Mutational analysis of a minibinder against an Asgard GTP-binding protein

Target, a GTP-binding protein from the Asgard group (possibly one domain of it): MVALHIPETQACSVHASASGSCLSARWCLKMSARIPVFKTVLIGEGGVGKTSITLRYTENRFEDSMRMTVGANFASKKVTIGSTQMTIMLWDLGGQPRFHDVVQDYFKGSKFGIAVYDVNRLYTLERLEEWIHRLREVAPDCDLLIVGNKIDERTNDGGVALAEGIAFASKFGADCIEVSAKTGQGVNEIFETAARLLIKKYIQKV

Starting binder, 70 residues in four helices: SSRAQELVRRYLDAIDQVKTPEEFREALRQYDEEGLAAALKELSDEEAAAFMELIDERLEVLRRRARRQQ

In silico complex, binder last:
């Protein structure tokens, strides 16, 4: 049951000041906006650059105090593809699972997973199999994109070729792209790809 | 849940009153002692997304005010 009362929201908007009811009234109003929201999780080992991808994409920093309270970074951003709007609710655990029960709650309900590895460290690609397995235990229909980060630091030694990332991703029915969160190359393509797949699956049946 | 929603609403009312990023952090700490973290995790996707938009807006306002006073 929703008991949203419009007059309080209208009364609060006039002076947008220290009134305590303005933010909570705006919260109720935003929930009625009917723009679809898709929970998307970033997974992968620590040090692969998940937080850098998040910061580059959102253009806003997560508040460190909020991250410590919730146990994860999370943010939302409106995405428009053509005439279709959606909100991606992005969750980033930071690569260090602190509580196994929190990890399960973190993954529950995910519609999309962004699995990140470091193109300079094969181990981080190999570890994605465990991360994907953990995600699919609680979100078995979750679509995936495999992302090789740090191409700006690519060397010829011990790295992961794009073909290796693509072969890995194909095992999970997923695409693979390469990006650099440091330079920004490819970062928007991560979220545009996710949005297009989400539109196809949940908004447009094409 | 309605209980989780009520706690989050009270937090939003509290941060509507804060004037600095430091006060924002203190309000967050106080409400964490009341179970805010658990309440935030119980929110629906729509509730959480809307909450984060408002928090980001509020923090940006507070940070802008702090920069102007330097």
């Amino acid at each position: 049951m929703v008991a949203l009362h419009i007059p309080e929201t209208q009364a609060c908007s006039v002076h947008a000041s220290a009134s305590g009811s303005c933010l909570s009234a705006r919260w109720c109003l935003k929930m009625s906006a009917r723009i679809p929201v898709f929970k998307t999780v970033l997974i992968g080992e620590g040090g692969v650059g998940k937080t850098s991808i998040t910061l580059r994409y959102t253009e806003n920093r997560f508040e460190d105090s909020m991250r410590m309270t919730v146990g994860a970074n999370f943010a939302s951003k409106k995405v428009t593809i053509g005439s279709t709007q959606m909100t991606i609710m992005l969750w980033d655990l930071g690569g260090q699972p602190r509580f196994h029960d929190v990890v399960q709650d973190y993954f529950k309900g995910s519609k999309f997973g962004i699995a990140v590895y470091d193109v300079n460290r094969l181990y981080t690609l190999e570890r994605l199999e465990e991360w994907i397995h953990r995600l699919r235990e609680v979100a078995p229909d979750c679509d995936l994109l495999i992302v090789g980060n740090k191409i700006d630091e690519r060397t010829n030694d011990g790295g992961v070729a794009l073909a290796e990332g693509i072969a890995f991703a194909s095992k999970f029915g997923a695409d693979c792209i390469e990006v650099s969160a440091k330079t920004g190359q490819g970062v928007n393509e991560i979220f545009e790809t996710a949005a297009r797949l989400l539109i196809k699956k949940y908004i447009q049946k094409v | 849940s309605s209980r989780a929603q009520e706690l989050v609403r009270r937090y939003l009312d509290a941060i509507d009153q804060v004037k600095t990023p430091e006060e924002f952090r203190e309000a967050l700490r106080q409400y964490d002692e009341e179970g805010l973290a658990a309440a935030l995790k119980e929110l629906s996707d729509e509730e959480a997304a809307a909450f984060m938009e408002l928090i980001d807006e509020r923090l940006e306002v507070l940070r802008r005010r702090a920069r102007r006073q330097q």

The site combines a helical stretch of the target, from Leu23 to Met31, with strand residues including Val37, Phe74, Ser76 and Met89. Binder helices 1 and 4 initially share target Leu23 and Trp27, and helix 4 also reaches the strands. All structures and outcomes here come from computation, not from measurements of affinity. Each step mutates the current lead, initially the starting binder, so mutated residues always belong to the binder and their partners to the target.

Step 1 combines Gln17Asp, at a helix 1 position without a steady partner, with Ala50Glu and Phe51Met in helix 4. Ala50 rests on target Lys30, and Phe51 on Trp27 and Met66. The result is a large predicted loss, and the starting binder stays. No reliable pose emerges, but methionine may substitute poorly for a ring beside Trp27.

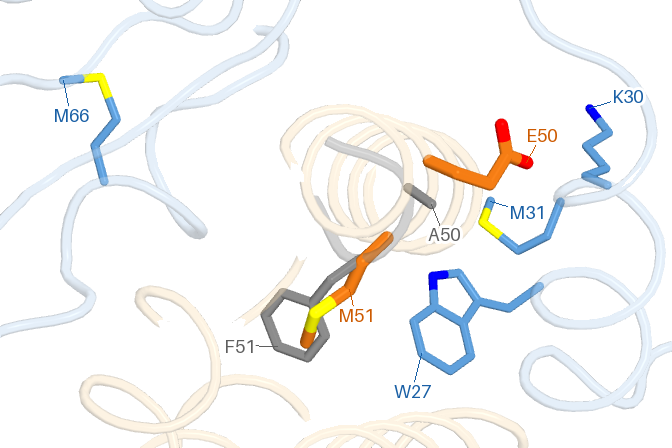
Ala50Glu and Phe51Met near target Trp27, Lys30 and Met66, with old side chains gray, new ones orange and target residues blue. Here and below, any dashes link polar atoms that lie close in one sampled model; the text counts only contacts that most of the models share.

Step 2 introduces Tyr11Trp, Asp16Tyr, Arg25His and Ala49Arg. Tyr11 grazes target Met66, Asp16 hydrogen-bonds to the backbone of Cys22 and Leu23, Arg25 pairs with Glu63, and Ala49 touches Val37 and bonds to Ser76 through its backbone. Predicted affinity falls sharply. The placement is uncertain, though bulky residues at 16 and 49 could crowd close contacts.

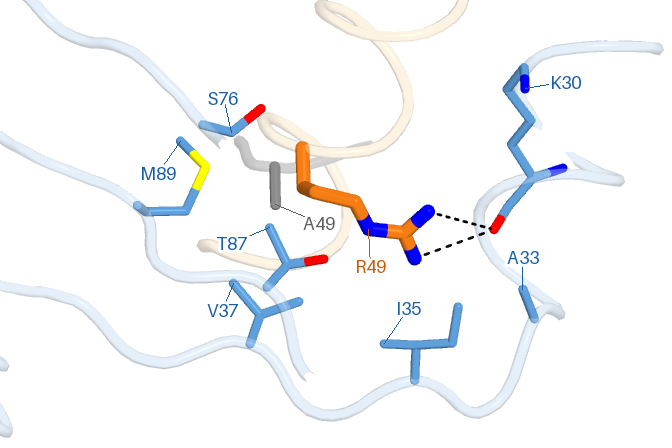
Ala49Arg beside target Val37, Ser76 and Met89.

Step 3 tests Leu12Trp, Phe51Leu and Met52Leu. Leu12 lies against target Leu23, Ser24 and Trp27, Phe51 against Trp27 and Met66, and Met52 against Phe74. The set is predicted to be strongly deleterious and yields no dependable complex. All three remain hydrophobic, suggesting that shape matters here too.

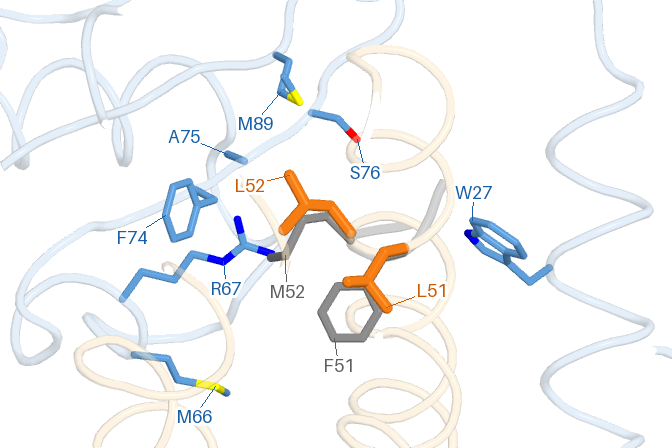
Met52Leu and Phe51Leu with target Trp27, Met66 and Phe74.

In step 4, Arg25Tyr and Glu53His replace residues that form salt bridges with target Glu63 and Lys30, respectively, while Leu43Phe enlarges a loop residue touching Trp27. This is predicted to weaken binding greatly. The pose is unresolved, and removing complementary charges is one plausible cause.

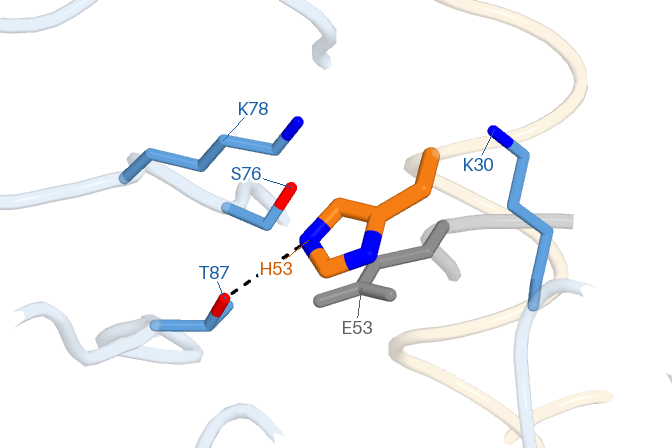
Glu53His near target Lys30, Ser76 and Lys78.

Step 5 joins Leu43Phe, again at the Trp27 contact, to Arg9Asp and Asp13Glu in helix 1. Arg9 leans on target Ser24 and Trp27, and Asp13 hydrogen-bonds to Ser24. A large predicted loss follows, without a trustworthy pose. Three acids at binder positions 6, 9 and 13 might repel nearby target Glu8.

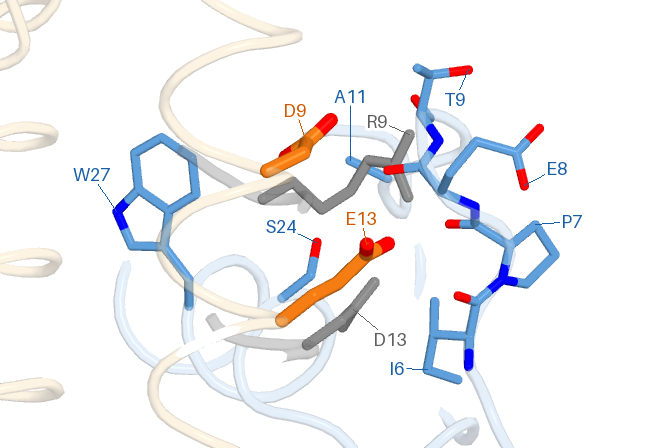
Arg9Asp and Asp13Glu near target Glu8, Ser24 and Trp27.

Step 6 makes Leu12Ile, Asp13Ser, Glu47Val and Arg58Trp. All four sites face the target helix: Leu12 spans Leu23, Ser24 and Trp27, Asp13 bonds to Ser24, Glu47 touches Trp27 and Met31, and Arg58 meets Leu23. Predicted affinity falls. With no settled pose, disturbed packing along that helix is only a conjecture.

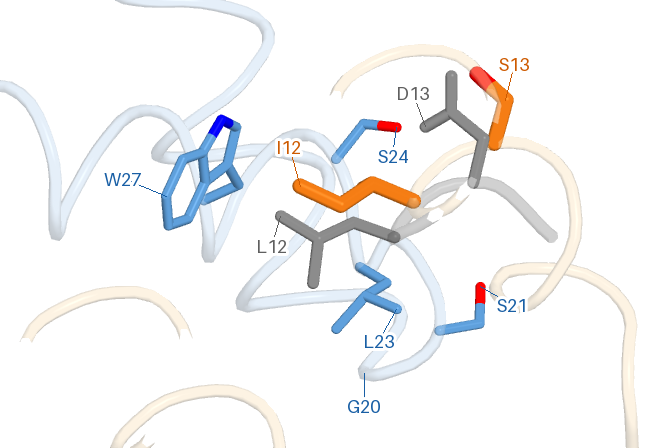
Leu12Ile and Asp13Ser against target Leu23, Ser24 and Trp27.

Step 7 comprises Leu12Tyr at the same Leu23 and Trp27 patch, Lys41Arg at a helix 3 contact with target Val70, and Glu46Leu at a helix 4 contact with Val37. The combination is predicted to be highly deleterious. Its docking is indeterminate, although tyrosine, like tryptophan, may fit position 12 poorly.

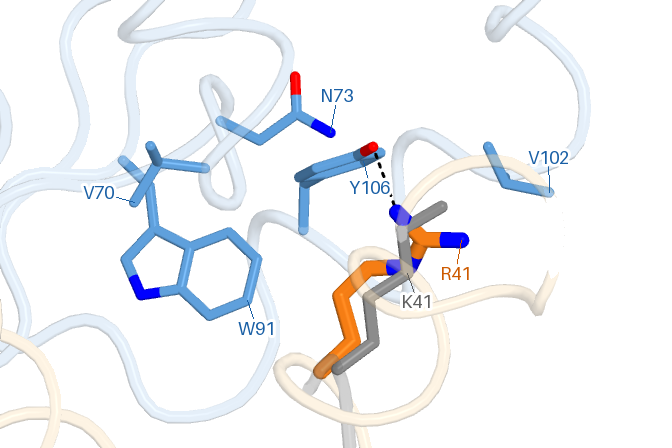
Lys41Arg near target Val70, Trp91 and Tyr106.

Step 8 brings Lys19Tyr, Ala37Gly, Ile55Met and Glu57Ala. Lys19 and Ile55 lack steady partners, Ala37 touches target Thr69, and Glu57 forms a salt bridge with Arg26. The outcome is a predicted loss with no credible pose, so the starting binder is kept. Glycine could loosen helix 3, and alanine cannot pair with arginine.

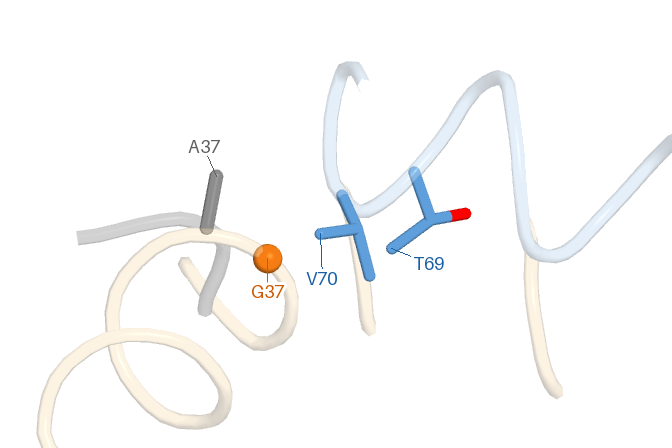
Ala37Gly beside target Thr69 and Val70.

Step 9 applies Phe24Arg and Leu28Asn in helix 2, plus Ala50Thr. Phe24 contacts target Glu63, Leu28 covers Ser65, Met66 and Thr69, and Ala50 meets Lys30. Predicted affinity drops steeply and the orientation is undefined. Polar replacements for two hydrophobic residues may undermine the binder's own packing.

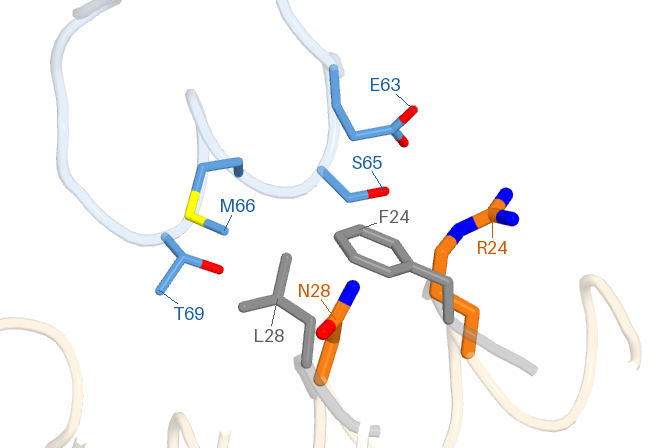
Leu28Asn and Phe24Arg, laid onto the earlier pose, with target Glu63, Met66 and Thr69.

Step 10 consists of Ile15Met, Asp16Ala, Leu54Val and Asp56Gln. Ile15 touches target Leu23, Asp16 bonds to the backbone there, Leu54 sits among Leu23, Arg26, Trp27 and Lys30, and Asp56 has no steady partner. The set is predicted to strengthen binding and becomes the current lead. In a shifted pose, Val54 keeps leucine's partners, Ala16 rests on Leu23, Met15 only brushes it, and Gln56 hydrogen-bonds to the Ser76 backbone. Binder Ala50 gains target Met31, while contacts with Glu63, Met66 and Thr69 are lost. Smaller side chains may seat the target helix better, and glutamine's amide suits a strand backbone, but neither effect is isolated.

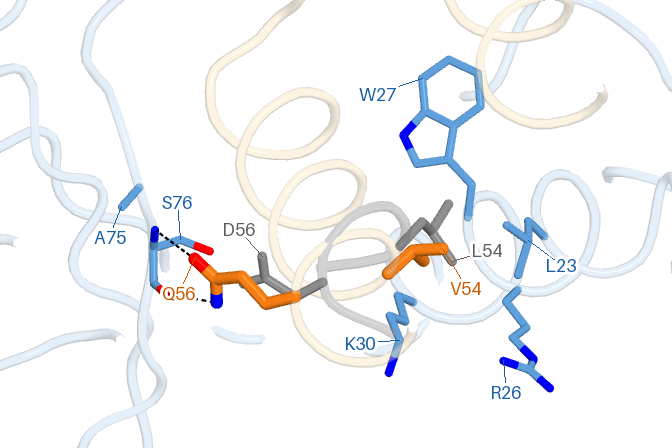
Leu54Val and Asp56Gln with target Leu23, Trp27, Lys30 and Ser76.

Step 11 tests Glu26Asp, Lys41Leu and Val61Glu. Lys41 now just reaches target Asp105, and the other two have no regular contact. A predicted gain makes this variant the current lead. The pose moves again, with Leu41 packing against target Trp91, Asp105 and Tyr106, Glu61 pairing with Arg26, and Asp26 remaining free. Binder Ala49 gains target Met89 as Leu43 leaves Trp27. Covering aromatic rings with leucine and adding a complementary charge probably both help.

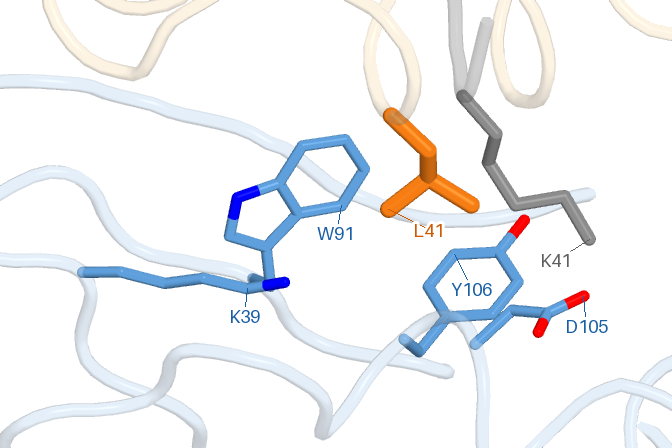
Lys41Leu with target Trp91, Asp105 and Tyr106.

Step 12 combines Leu12Ile, Asp13Gln and Tyr31Asn. Leu12 still spans target Leu23, Ser24 and Trp27, Asp13 bonds to Ser24, and Tyr31 has no steady partner. These are predicted to weaken binding substantially. Ile12 keeps the same neighbors, but Gln13 loses the hydrogen bond, Asn31 adds no contact, and binder Gln5 leaves Trp27 as the pose shifts. Helix 1 may be less well anchored, or the fold may miss the tyrosine.

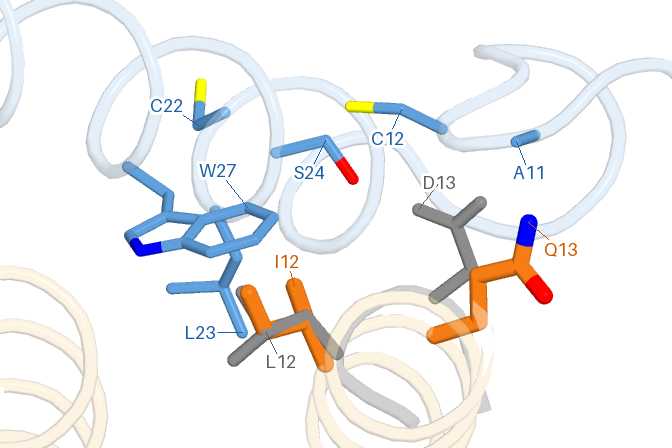
Leu12Ile and Asp13Gln beside target Leu23, Ser24 and Trp27.

Step 13 introduces Asp32Ile, Glu53His and Gln56Ile. Asp32 has no regular contact, Glu53 pairs with target Lys30, and Gln56 touches Ala75 and bonds to the Ser76 backbone. The predicted loss is large. Ile32 reaches target Met66, and His53 touches Lys30, Lys78 and Thr87 and bonds to Ser76, but the salt bridge disappears. Ile56 makes only glancing contact, and binder Ala49 loses Ser76 and Met89. The new contacts apparently cannot offset the lost polar anchors.

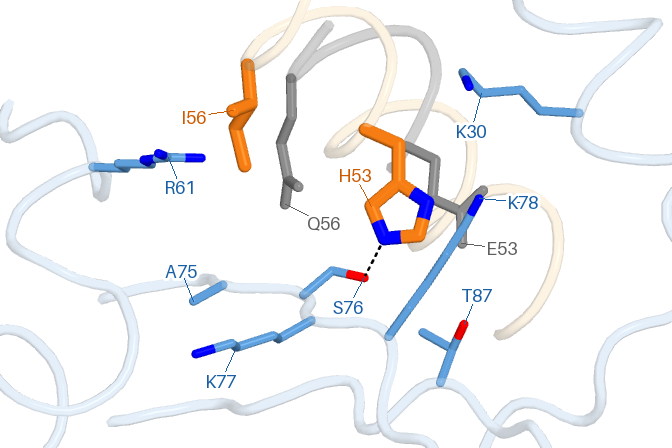
Glu53His and Gln56Ile near target Lys30, Ala75, Ser76 and Lys78.

Step 14 makes Arg9Pro, Ala14Phe and Leu40Pro. Arg9 lies on target Trp27, Leu40 on Phe74, and Ala14 has no steady partner. Predicted affinity falls markedly, and no reliable complex forms in the model. Proline lacks a backbone amide hydrogen and probably disrupts helices 1 and 3.

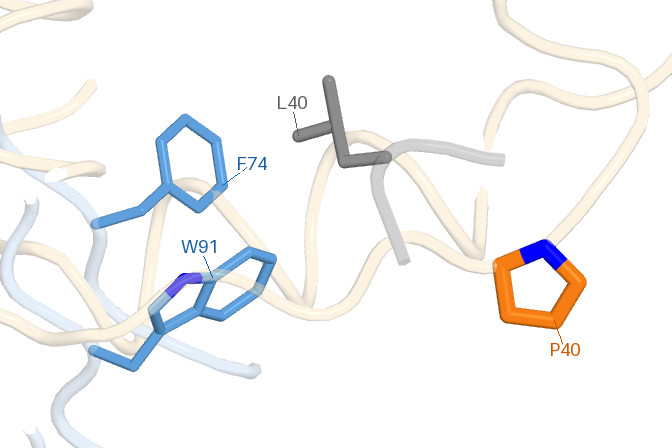
Leu40Pro, laid onto the earlier pose, with target Phe74 and Trp91.

Step 15 comprises Val8Thr, Leu28Met and Leu41Arg. Val8 touches target Trp27, Leu28 is now without a steady partner, and Leu41 covers Trp91, Asp105 and Tyr106. The variant is predicted to be deleterious. Thr8 retains Trp27, and the altered pose brings Met28 to Thr69 and Ala48 to Phe74, but Arg41 loses all of leucine's contacts. As with lysine, a charged side chain seems ill suited to this aromatic patch.

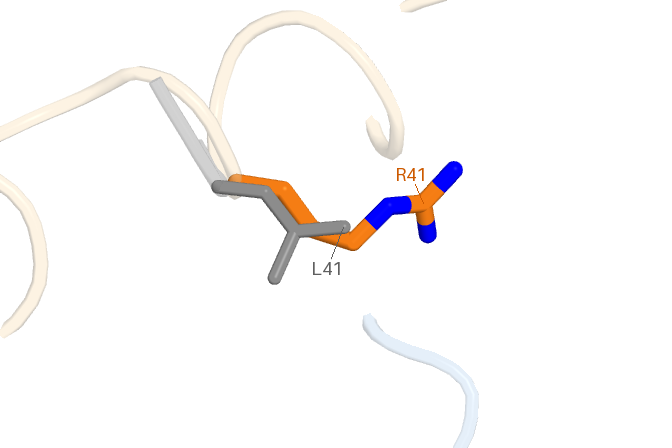
Leu41Arg, with the old binder laid onto the new pose and no target residue near enough to draw.

Step 16 applies Asp32Leu, Ala37Ile and Glu46His to the step 11 design. Asp32 has no regular contact, Ala37 skims target Tyr106, and Glu46 skims Met31 and Val37. Predicted affinity rises, giving a new current lead. After a shift, Leu32 meets target Phe74, Ile37 packs against Ala72, Trp91 and Tyr106, and His46 rests on Val37 and bonds to the Ile35 backbone. Binder Leu43 regains Trp27, while Ala49 loses its Ser76 bond. Fuller coverage of the aromatic surface is a likely reason. Since Asp32Ile accompanied a loss, hydrophobicity at 32 is not sufficient alone.

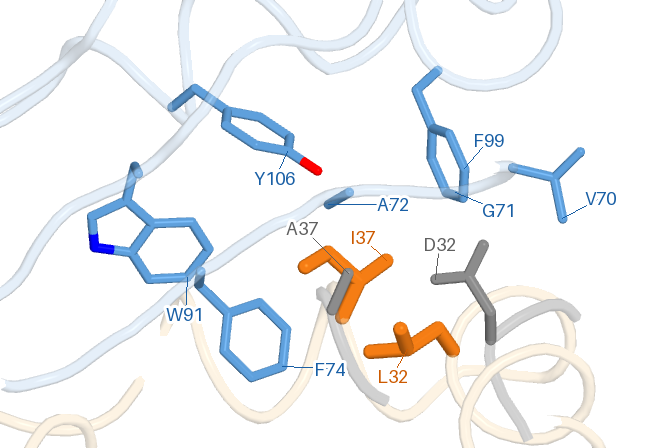
Ala37Ile and Asp32Leu with target Ala72, Phe74, Trp91 and Tyr106.

Step 17 tests Arg9Gln, Leu28Lys, Met52Arg and Arg68Ala. Arg9 touches target Ser24, Met52 spans Phe74, Ala75, Ser76, Met89 and Trp91, and the others lack steady partners. A large predicted loss results. Arg52 bonds to the Phe74 backbone but gives up Met89 and Trp91. In the shifted pose, binder Leu32 loses Phe74, Ile37 loses Trp91 and Leu12 loses Ser24. Lys28 finds Met68 and Val70, Gln9 makes only faint contacts, and Ala68 none. The charge at 52 probably disrupts the hydrophobic cluster.

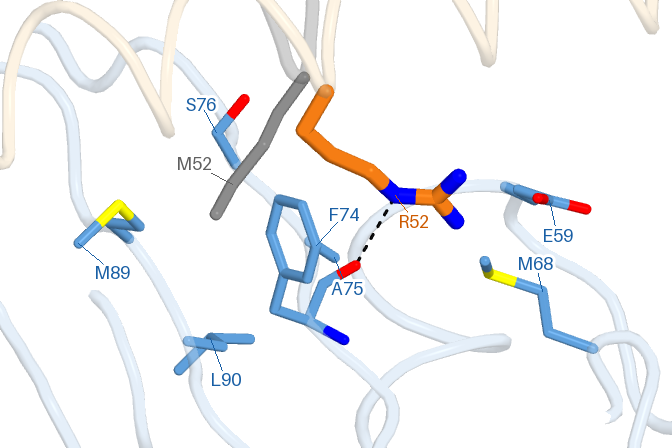
Met52Arg with target Phe74, Ala75, Ser76 and Met89.

Step 18 combines Arg9Phe, Glu47Ile, Glu53Lys and Glu61Arg. Arg9 touches target Ser24, Glu47 touches Met31 and bonds to Trp27 through its backbone, and Glu53 and Glu61 pair with Lys30 and Arg26, respectively. The set is predicted to weaken binding severely. No pose can be trusted, but both charge reversals would be expected to turn attraction into repulsion.

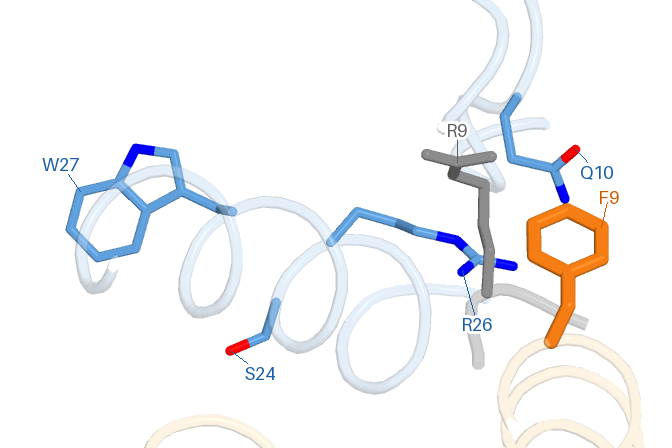
Arg9Phe near target Ser24, Arg26 and Trp27.

The best design is that of step 16, which carries the mutations of steps 10, 11 and 16. Its interface is confidently modelled, and its predicted gain over the start is large.

Final binder: SSRAQELVRRYLDAMAQVKTPEEFRDALRQYLEEGLIAALLELSDHEAAAFMEVIQERLEELRRRARRQQ

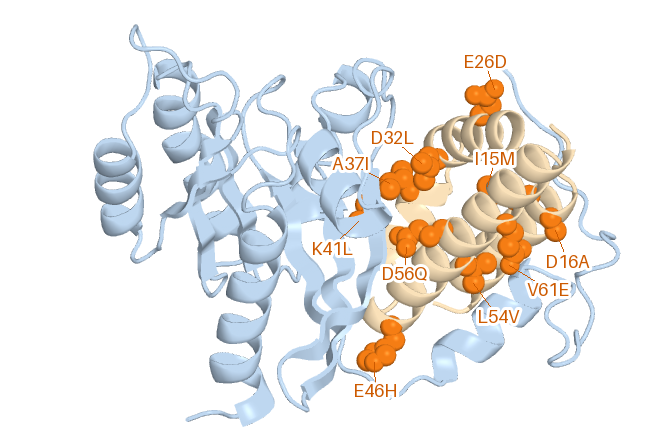
The final complex, with the target pale blue, the binder pale orange and side chains that differ from the start as orange spheres.

Because mutations always came in groups, preferences at single positions remain inferences. The predictions favor hydrophobic coverage of two target surfaces. Around target Leu23 and Trp27, the binder uses Val8, Leu12 and Phe51, with compact Ala16 and Val54. Around target Phe74, Met89, Trp91 and Tyr106, it uses aliphatic Leu32, Ile37, Leu40 and Leu41 and flexible Met52. Binder positions 49 and 50 appear best kept small.

The favored polar contacts are acids at binder positions 53, 57 and 61 facing target Lys30 and Arg26, along with hydrogen bonds from Asp13 to Ser24, His46 to the Ile35 backbone and Gln56 to the Ser76 backbone. The predictions argue against positive charge at 41, 52, 53 or 61, replacing Leu12, Asp13 or Phe51, and placing proline within the helices.